# A nanobody against sporulation protein YqfC

Target, YqfC from Bacillota (possibly a single domain): MSDRFLENYHGKHVLIEMEGNIKIKGYVEDYNFGEDFDEEYDSICIRVDEIEAISDTEMKNIGEVICIYENEIISIYEI

Starting binder, a 113-residue nanobody: DVQLQASGGGSVQAGGSLRLSCVASQNLDIFSSIGWYRQVPGSQRERVALIYRKMKIYAGSVEGRFTISRDNAKNSIYLQMNNLKPEDSAVYYCRAENTGIYWGQGTQVTVSS

Modelled complex:
């Protein structure tokens, strides 16, 4: 059951940390309630300002918008 | 040996929808990335939508309109394209990567105004 935790970040600038020392800074453009899409986890879509990916140089320029499921987020906070 | 078969292209009016499919000859879990690129004649292929490290990654111009998804049981990925615009007209390619890079054949998408 989702507590809609990620919805609090919709419309905010955030820093997200993920496995592999990946850090993503950007603006949360969308929040997706997973149950509406028959998915186990909620997700957010971030318009990327900056990506830090020490061990994955491909990730550094991967794209303009990244959608991330809640279970893949180690930490998220408003900046 | 990896083979990718893309399908689902066609012609639609602006505002319409299409769903592209790509079937892999192997389980999708062998790929570090898999997704869709498109190409307009005279330009380089550009990334449209990608699944990478369990993230979904979109070009800014398609976010909110296009949705990438996968079905591991069918070794397939899909691109649902809604609210299509003439600038979405291109040849769309499925691409997967692990230690090698694999491309499917293109499928033409044409959007009329």
């Amino acid at each position: 059951m989702s507590d809609r935790f990620l919805e609090n970040y919709h419309g905010k600038h955030v820093l997200i940390e993920m496995e592999g020392n990946i850090k993503i800074k950007g603006y949360v453009e969308d929040y997706n309630f997973g149950e509406d899409f028959d998915e186990e986890y909620d997700s957010i879509c971030i318009r990327v300002d900056e990506i830090e990916a020490i061990s994955d140089t491909e990730m550094k320029n991967i794209g303009e918008v990244i959608c991330i499921y809640e279970n893949e987020i180690i930490s998220i906070y408003e900046i | 040996d990896v083979q990718l078969q893309a399908s689902g292209g066609g012609s639609v009016q602006a505002g319409g929808s299409l769903r592209l499919s790509c079937v892999a000859s192997q389980n999708l879990d062998i790929f570090s990335s898999i997704g869709w690129y498109r190409q307009v004649p005279g330009s380089q292929r550009e990334r449209v939508a990608l699944i990478y490290r369990k993230m979904k990654i979109y070009a800014g111009s398609v976010e909110g309109r296009f949705t990438i998804s996968r079905d591991n049981a069918k070794n397939s990925i899909y691109l649902q394209m809604n609210n299509l615009k003439p600038e979405d007209s291109a040849v769309y390619y499925c691409r997967a990567e692990n230690t090698g890079i694999y491309w499917g054949q293109g499928t033409q998408v044409t959007v009329s105004s």

The site combines a strand running through target Val65, Ile66, Cys67, Ile68 and Tyr69 with nearby nonpolar residues, including Met18, Ile22, Met59 and helical Ile62. Acidic target residues such as Glu39, Asp56 and Glu72 lie around it. The starting binder docks mainly through CDR2, whose backbone pairs with that strand.

All structures and binding effects here come from computation, not measurement. Numbering runs sequentially along each chain and follows no antibody scheme. Each round makes one or more swaps in the best design so far, called the parent.

## Round 1: I57M

The computed result for I57M is weaker binding to the target. In the parent, CDR2 residue Ile57 rests against target Ile62 and Ile66. Methionine is also nonpolar, but longer and more flexible, and the variant cannot be placed with confidence. Isoleucine may simply fit better among its present neighbors.

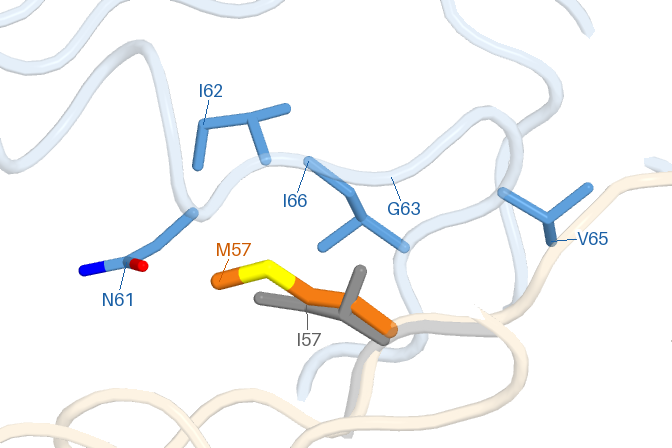
I57M near target Ile62 and Ile66, with the old side chain in gray, the new one in orange and target residues in blue. In every panel, a dashed line is a polar contact in that particular model; a bond that most other predictions lack is treated as absent in the text.

## Round 2: Y52H and Y58L

The binder with Y52H and Y58L is predicted to be a much weaker hit than the parent. Binder Tyr52 hydrogen-bonds to target Asp56 and lies against Asp56, Met59 and Ile62. Binder Tyr58 pairs backbones with target Val65 and leans on Cys67. Replacing both CDR2 tyrosines leaves no reliable pose, and this round cannot divide the blame.

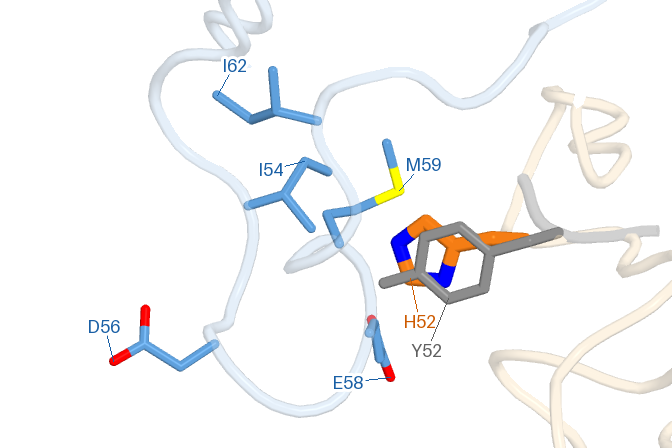
Y52H beside target Asp56, Met59 and Ile62.

## Round 3: I57D

I57D is expected to lower affinity for the target sharply. It puts a short, charged side chain where the binder meets target Ile62 and Ile66, and the docking becomes uncertain. A carboxylate probably gives up water there without finding a polar partner.

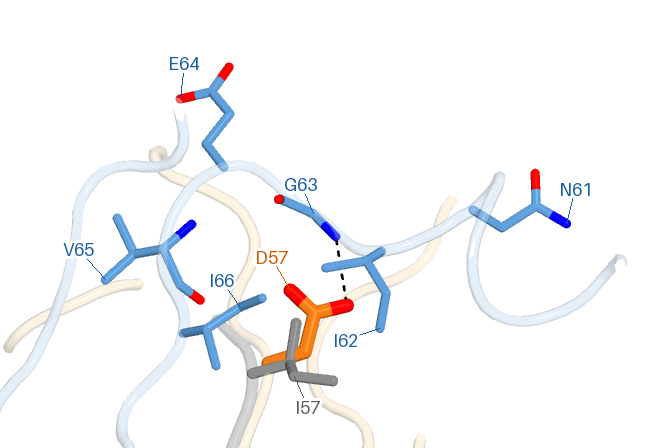
I57D with target Ile62, Glu64 and Ile66.

## Round 4: Y52M

With Y52M, predicted binding comes out far weaker than for the parent. Methionine keeps some nonpolar bulk but has neither the ring that covers target Met59 and Ile62 nor the hydroxyl that reaches Asp56. No dependable complex emerges, suggesting that hydrophobicity alone is not enough here.

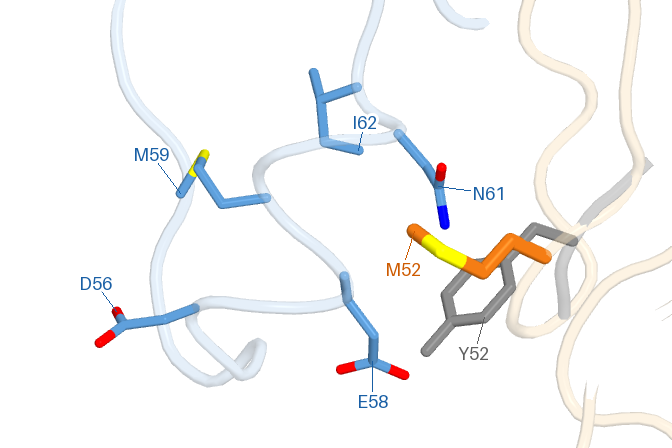
Y52M among target Asp56, Met59 and Ile62.

## Round 5: R53T and A59S

Computed binding weakens for R53T with A59S. In CDR2, Arg53 lies along target Ile22 and forms a salt bridge with Asp56, while Ala59 only grazes target Glu64. The variant's placement is unclear. Threonine lacks arginine's reach and charge, a plausible cost, but the two swaps are not separated.

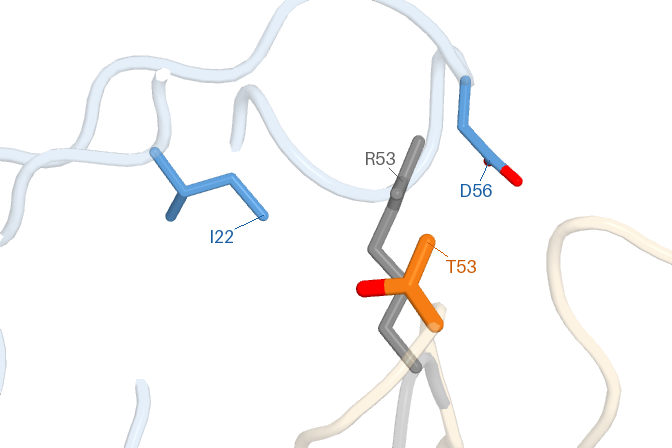
R53T near target Ile22 and Asp56.

## Round 6: K56R and I57L

The binder with K56R and I57L is a weaker predicted hit than the parent. Binder Lys56 forms a salt bridge with target Glu39, pairs backbones with Cys67, and both touches and hydrogen-bonds to Tyr69. Arginine loses the bridge, keeps the rest, and adds a hydrogen bond to target Ser43 and packing against Cys67.

Binder Leu57 still meets target Ile62 and Ile66, and framework Arg47 gains a bond to the backbone of target Asn61. These contacts do not explain the decline.

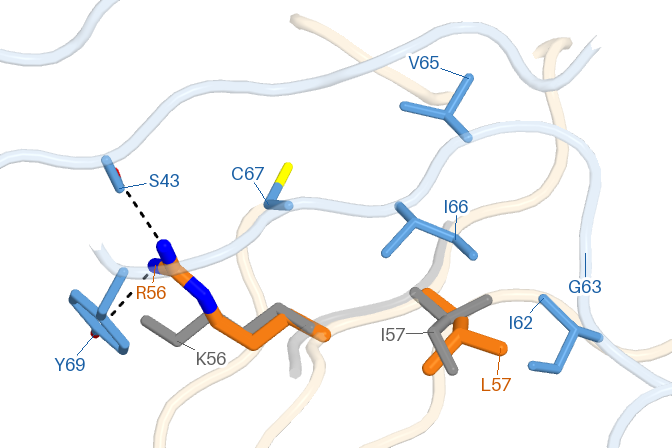
K56R and I57L with target Ser43, Ile62, Ile66, Cys67 and Tyr69.

## Round 7: Y58S

Y58S is expected to reduce affinity greatly. Serine could in principle keep the backbone bond to target Val65, but it is too small to cover Cys67 as tyrosine does. The model finds no convincing arrangement, so the side chain may help hold this strand pairing in place.

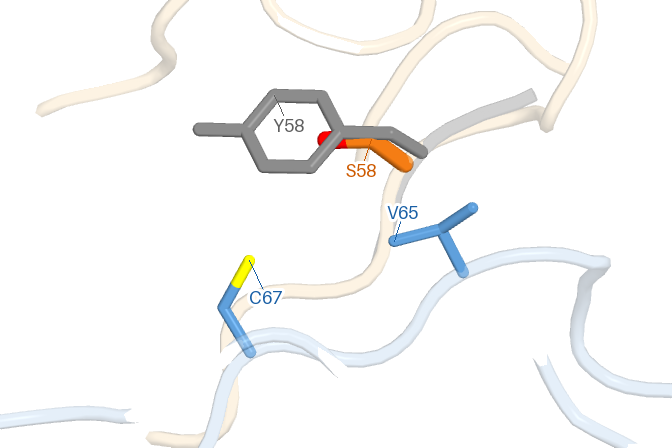
Y58S laid onto the parent's pose, beside target Val65 and Cys67.

## Round 8: Y58W

With Y58W, modelled binding falls below the parent's, though less steeply than with serine. Tryptophan offers a larger aromatic surface to target Cys67, yet its pose remains in doubt. The wider ring may fit awkwardly beside the paired strands.

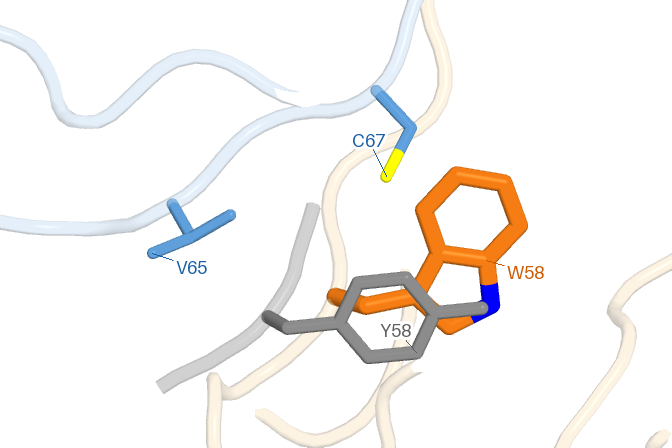
Y58W next to target Val65 and Cys67.

## Round 9: Y52F

The calculation for Y52F gives weaker binding. Removing only the hydroxyl costs the hydrogen bond to target Asp56, and the ring now touches Met59 but no longer Asp56 or Ile62. A new salt bridge from binder Arg47 to target Glu58 does not make up the difference. The hydroxyl probably both bonds and positions the ring.

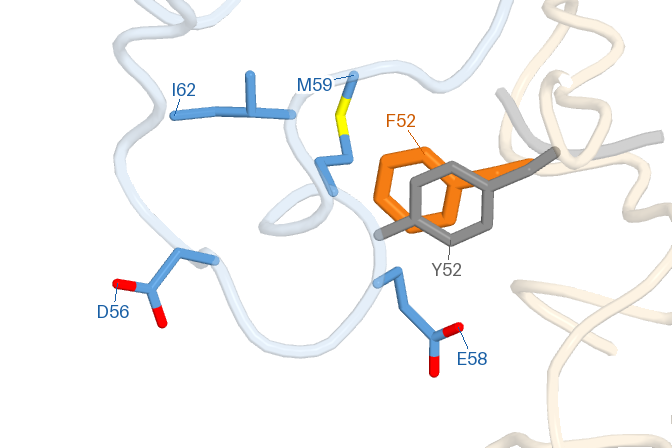
Y52F with target Asp56, Glu58, Met59 and Ile62.

## Round 10: Y52L

The binder with Y52L is predicted to be a far weaker hit. Leucine cannot hydrogen-bond to target Asp56 or present a flat face to Met59 and Ile62, and no trustworthy pose results. Like methionine, it costs more than phenylalanine, which suggests the ring matters in its own right.

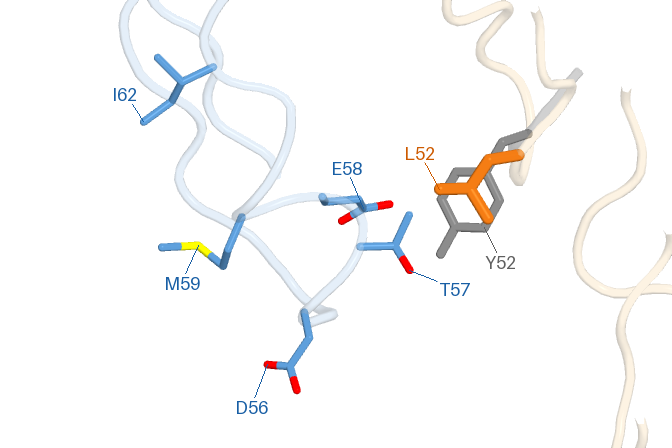
Y52L near target Asp56, Met59 and Ile62.

## Round 11: K54Y

K54Y is expected to lower affinity. Lys54 in CDR2 rests against target Glu72, whereas tyrosine makes no lasting contact, although binder Tyr52 picks up packing against target Glu58. A flexible, positive side chain likely suits this acidic edge better than a neutral ring.

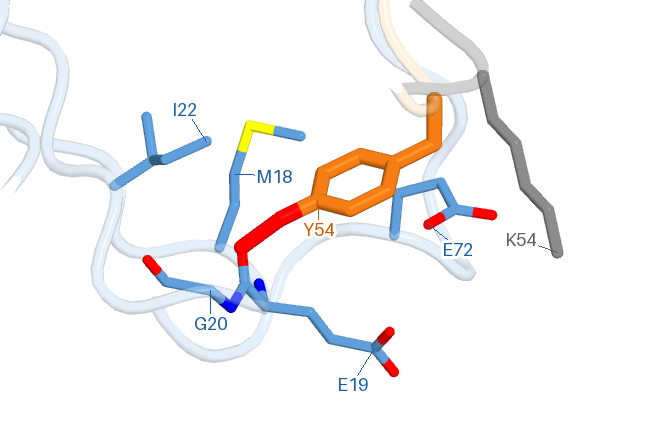
K54Y with target Glu19, Gly20 and Glu72.

## Round 12: Y58K

With Y58K, computed binding is much weaker than for the parent. The target is acidic overall, but this position faces uncharged Val65 and Cys67. Lysine probably finds no partner for its charge there, and the complex is left poorly defined.

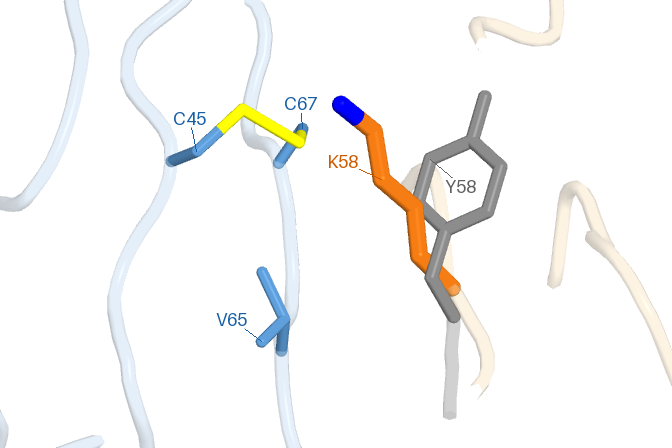
Y58K beside target Cys45, Val65 and Cys67.

## Round 13: M55L

For M55L, the computation gives far weaker binding. Met55 in CDR2 nestles among target Met18, Met59, Ile66 and Ile68. Leucine is similar in size and just as nonpolar, yet the binder no longer docks reliably. Reaching into this cluster may take a slender, unbranched chain.

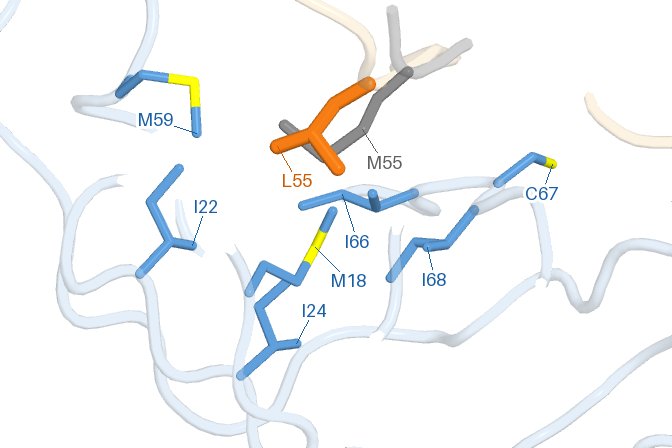
M55L among target Met18, Met59, Ile66 and Ile68.

## Round 14: M55Y

The binder with M55Y is also a much weaker predicted hit. Tyrosine brings a rigid ring and a hydroxyl to the same nonpolar cluster, and no credible pose is found. Together with leucine, it suggests that this spot is selective for shape.

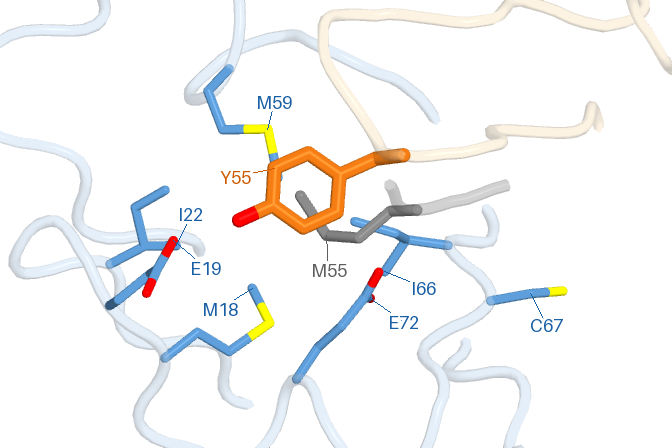
M55Y with target Met18, Met59 and Ile66.

## Round 15: L50F and K54H

L50F and K54H together are expected to lower affinity. Binder Leu50 sits against target Ile62, while phenylalanine loses that contact and only brushes target Glu58 and Glu64. Histidine, shorter than lysine and mostly neutral, scarcely reaches target Glu72. Both CDR2 contacts thin out, so either could be responsible.

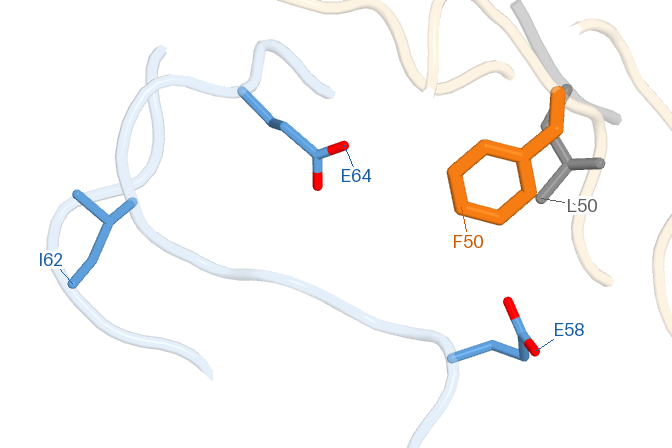
L50F near target Glu58, Ile62 and Glu64.

## Round 16: R53S

With R53S, predicted binding comes out weaker than for the parent. Serine holds no persistent contact, giving up both the packing on target Ile22 and the salt bridge to Asp56. This lone swap shows that arginine contributes, probably through both length and charge.

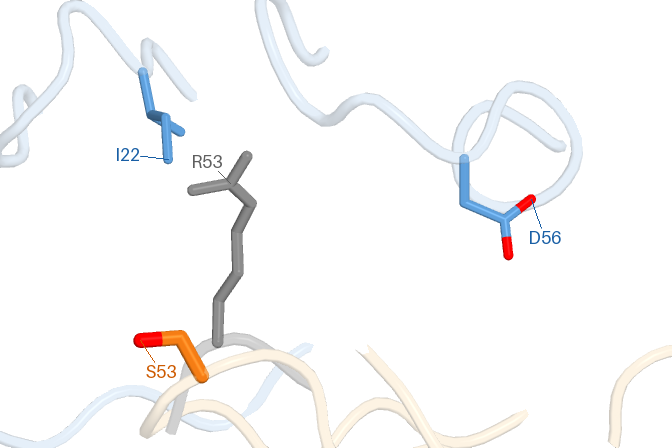
R53S beside target Ile22 and Asp56.

## Round 17: R53Y and A59L

The computed effect of R53Y with A59L is weaker binding. Tyrosine is large but recovers neither of arginine's contacts with target Ile22 and Asp56. Leucine loses even alanine's faint touch on target Glu64. Added bulk makes no stable contact at either position, though the individual costs are unknown.

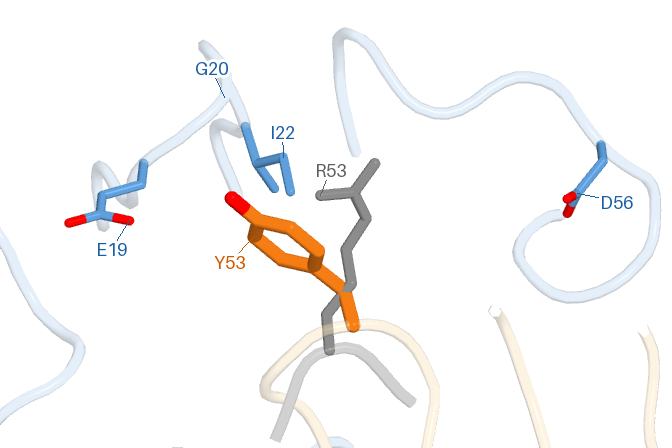
R53Y with target Glu19, Ile22 and Asp56.

## Round 18: K56F

The binder with K56F is predicted to be a stronger hit than the parent. Phenylalanine gives up lysine's salt bridge to target Glu39 and hydrogen bond to Tyr69. It keeps the backbone pairing with Cys67 and packs against both Cys67 and Tyr69. Covering this face of the strand with a ring appears to be worth more than the polar bonds. K56F is carried forward into the new parent.

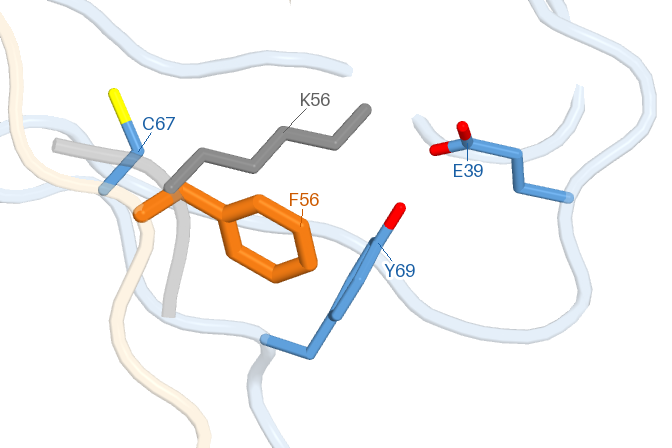
K56F with target Glu39, Cys67 and Tyr69.

## Round 19: I57M and Y58L

I57M and Y58L together are expected to raise affinity substantially over the Phe56 parent. In that parent, binder Ile57 meets target Asn61, Glu64 and Ile66, whereas methionine settles on Ile62. Leucine loses Tyr58's backbone bond to target Val65 and only skims Cys67.

The pose shifts. Binder Arg19 gains a salt bridge to target Glu39, and binder Tyr52 moves its hydrogen bond from target Asp56 to Glu58. Binder Arg47 trades its bonds to target Glu64 and the Glu58 backbone for one to the Asn61 backbone.

The gain probably comes from this rearrangement, since the swapped residues themselves touch less. I57M lost on its own in the Lys56 parent, and Y58L lost alongside Y52H, so context evidently matters and neither earns sole credit. Both are carried forward.

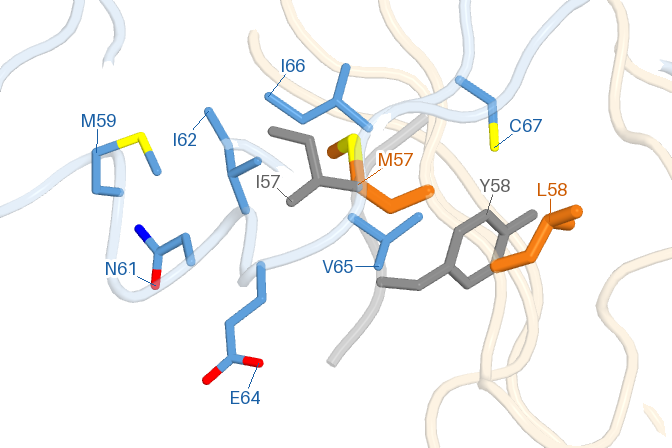
I57M and Y58L with target Ile62, Val65, Ile66 and Cys67.

## The resulting design

The best design carries K56F, I57M and Y58L. It is predicted to bind far better than the start, and its interface is modelled with confidence.

Final sequence: DVQLQASGGGSVQAGGSLRLSCVASQNLDIFSSIGWYRQVPGSQRERVALIYRKMFMLAGSVEGRFTISRDNAKNSIYLQMNNLKPEDSAVYYCRAENTGIYWGQGTQVTVSS

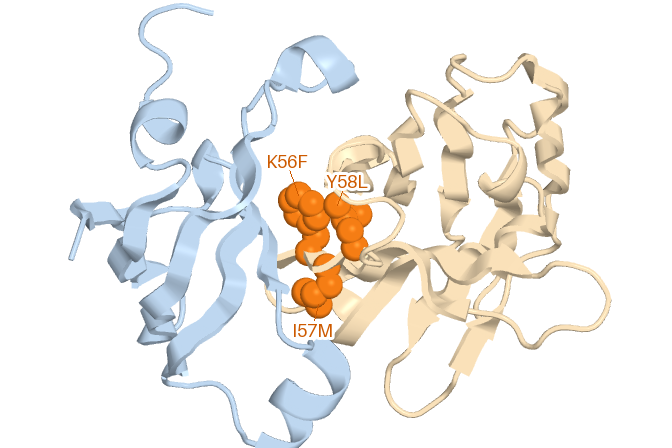
The final complex, with the target in pale blue, the binder in pale orange and the changed side chains as orange spheres.

## What this target wants

The predictions favor a CDR2 that pairs backbones with target Cys67 and covers the surrounding nonpolar surface. Binder position 56 does best with phenylalanine, which finally contacts target Ser43, Cys67, Ile68 and Tyr69. Position 55 favors slender methionine, packed against target Met18, Ile54 and Ile66. Position 52 favors tyrosine, with its ring on target Ile62 and its hydroxyl near an acidic residue.

At the rim, long positive side chains are preferred. In the final model, binder Arg53 forms a salt bridge with target Glu58, and binder Lys54 with target Glu19. The framework also joins in, with binder Thr67, Gln80 and Asn82 against target Phe37 and binder Ser69 against target Tyr69. Those positions are untested, as is binder Glu63, which remains close to the like charges of target Glu29 and Asp30.

The predictions argue against aspartate at binder position 57, serine, lysine or tryptophan at 58, leucine or tyrosine at 55, and loss of the ring or hydroxyl at 52. Those results all come from the starting design. Positions 56 to 58 are best judged together, since methionine at 57 and leucine at 58 are favored only in combination with Phe56 and a shifted pose.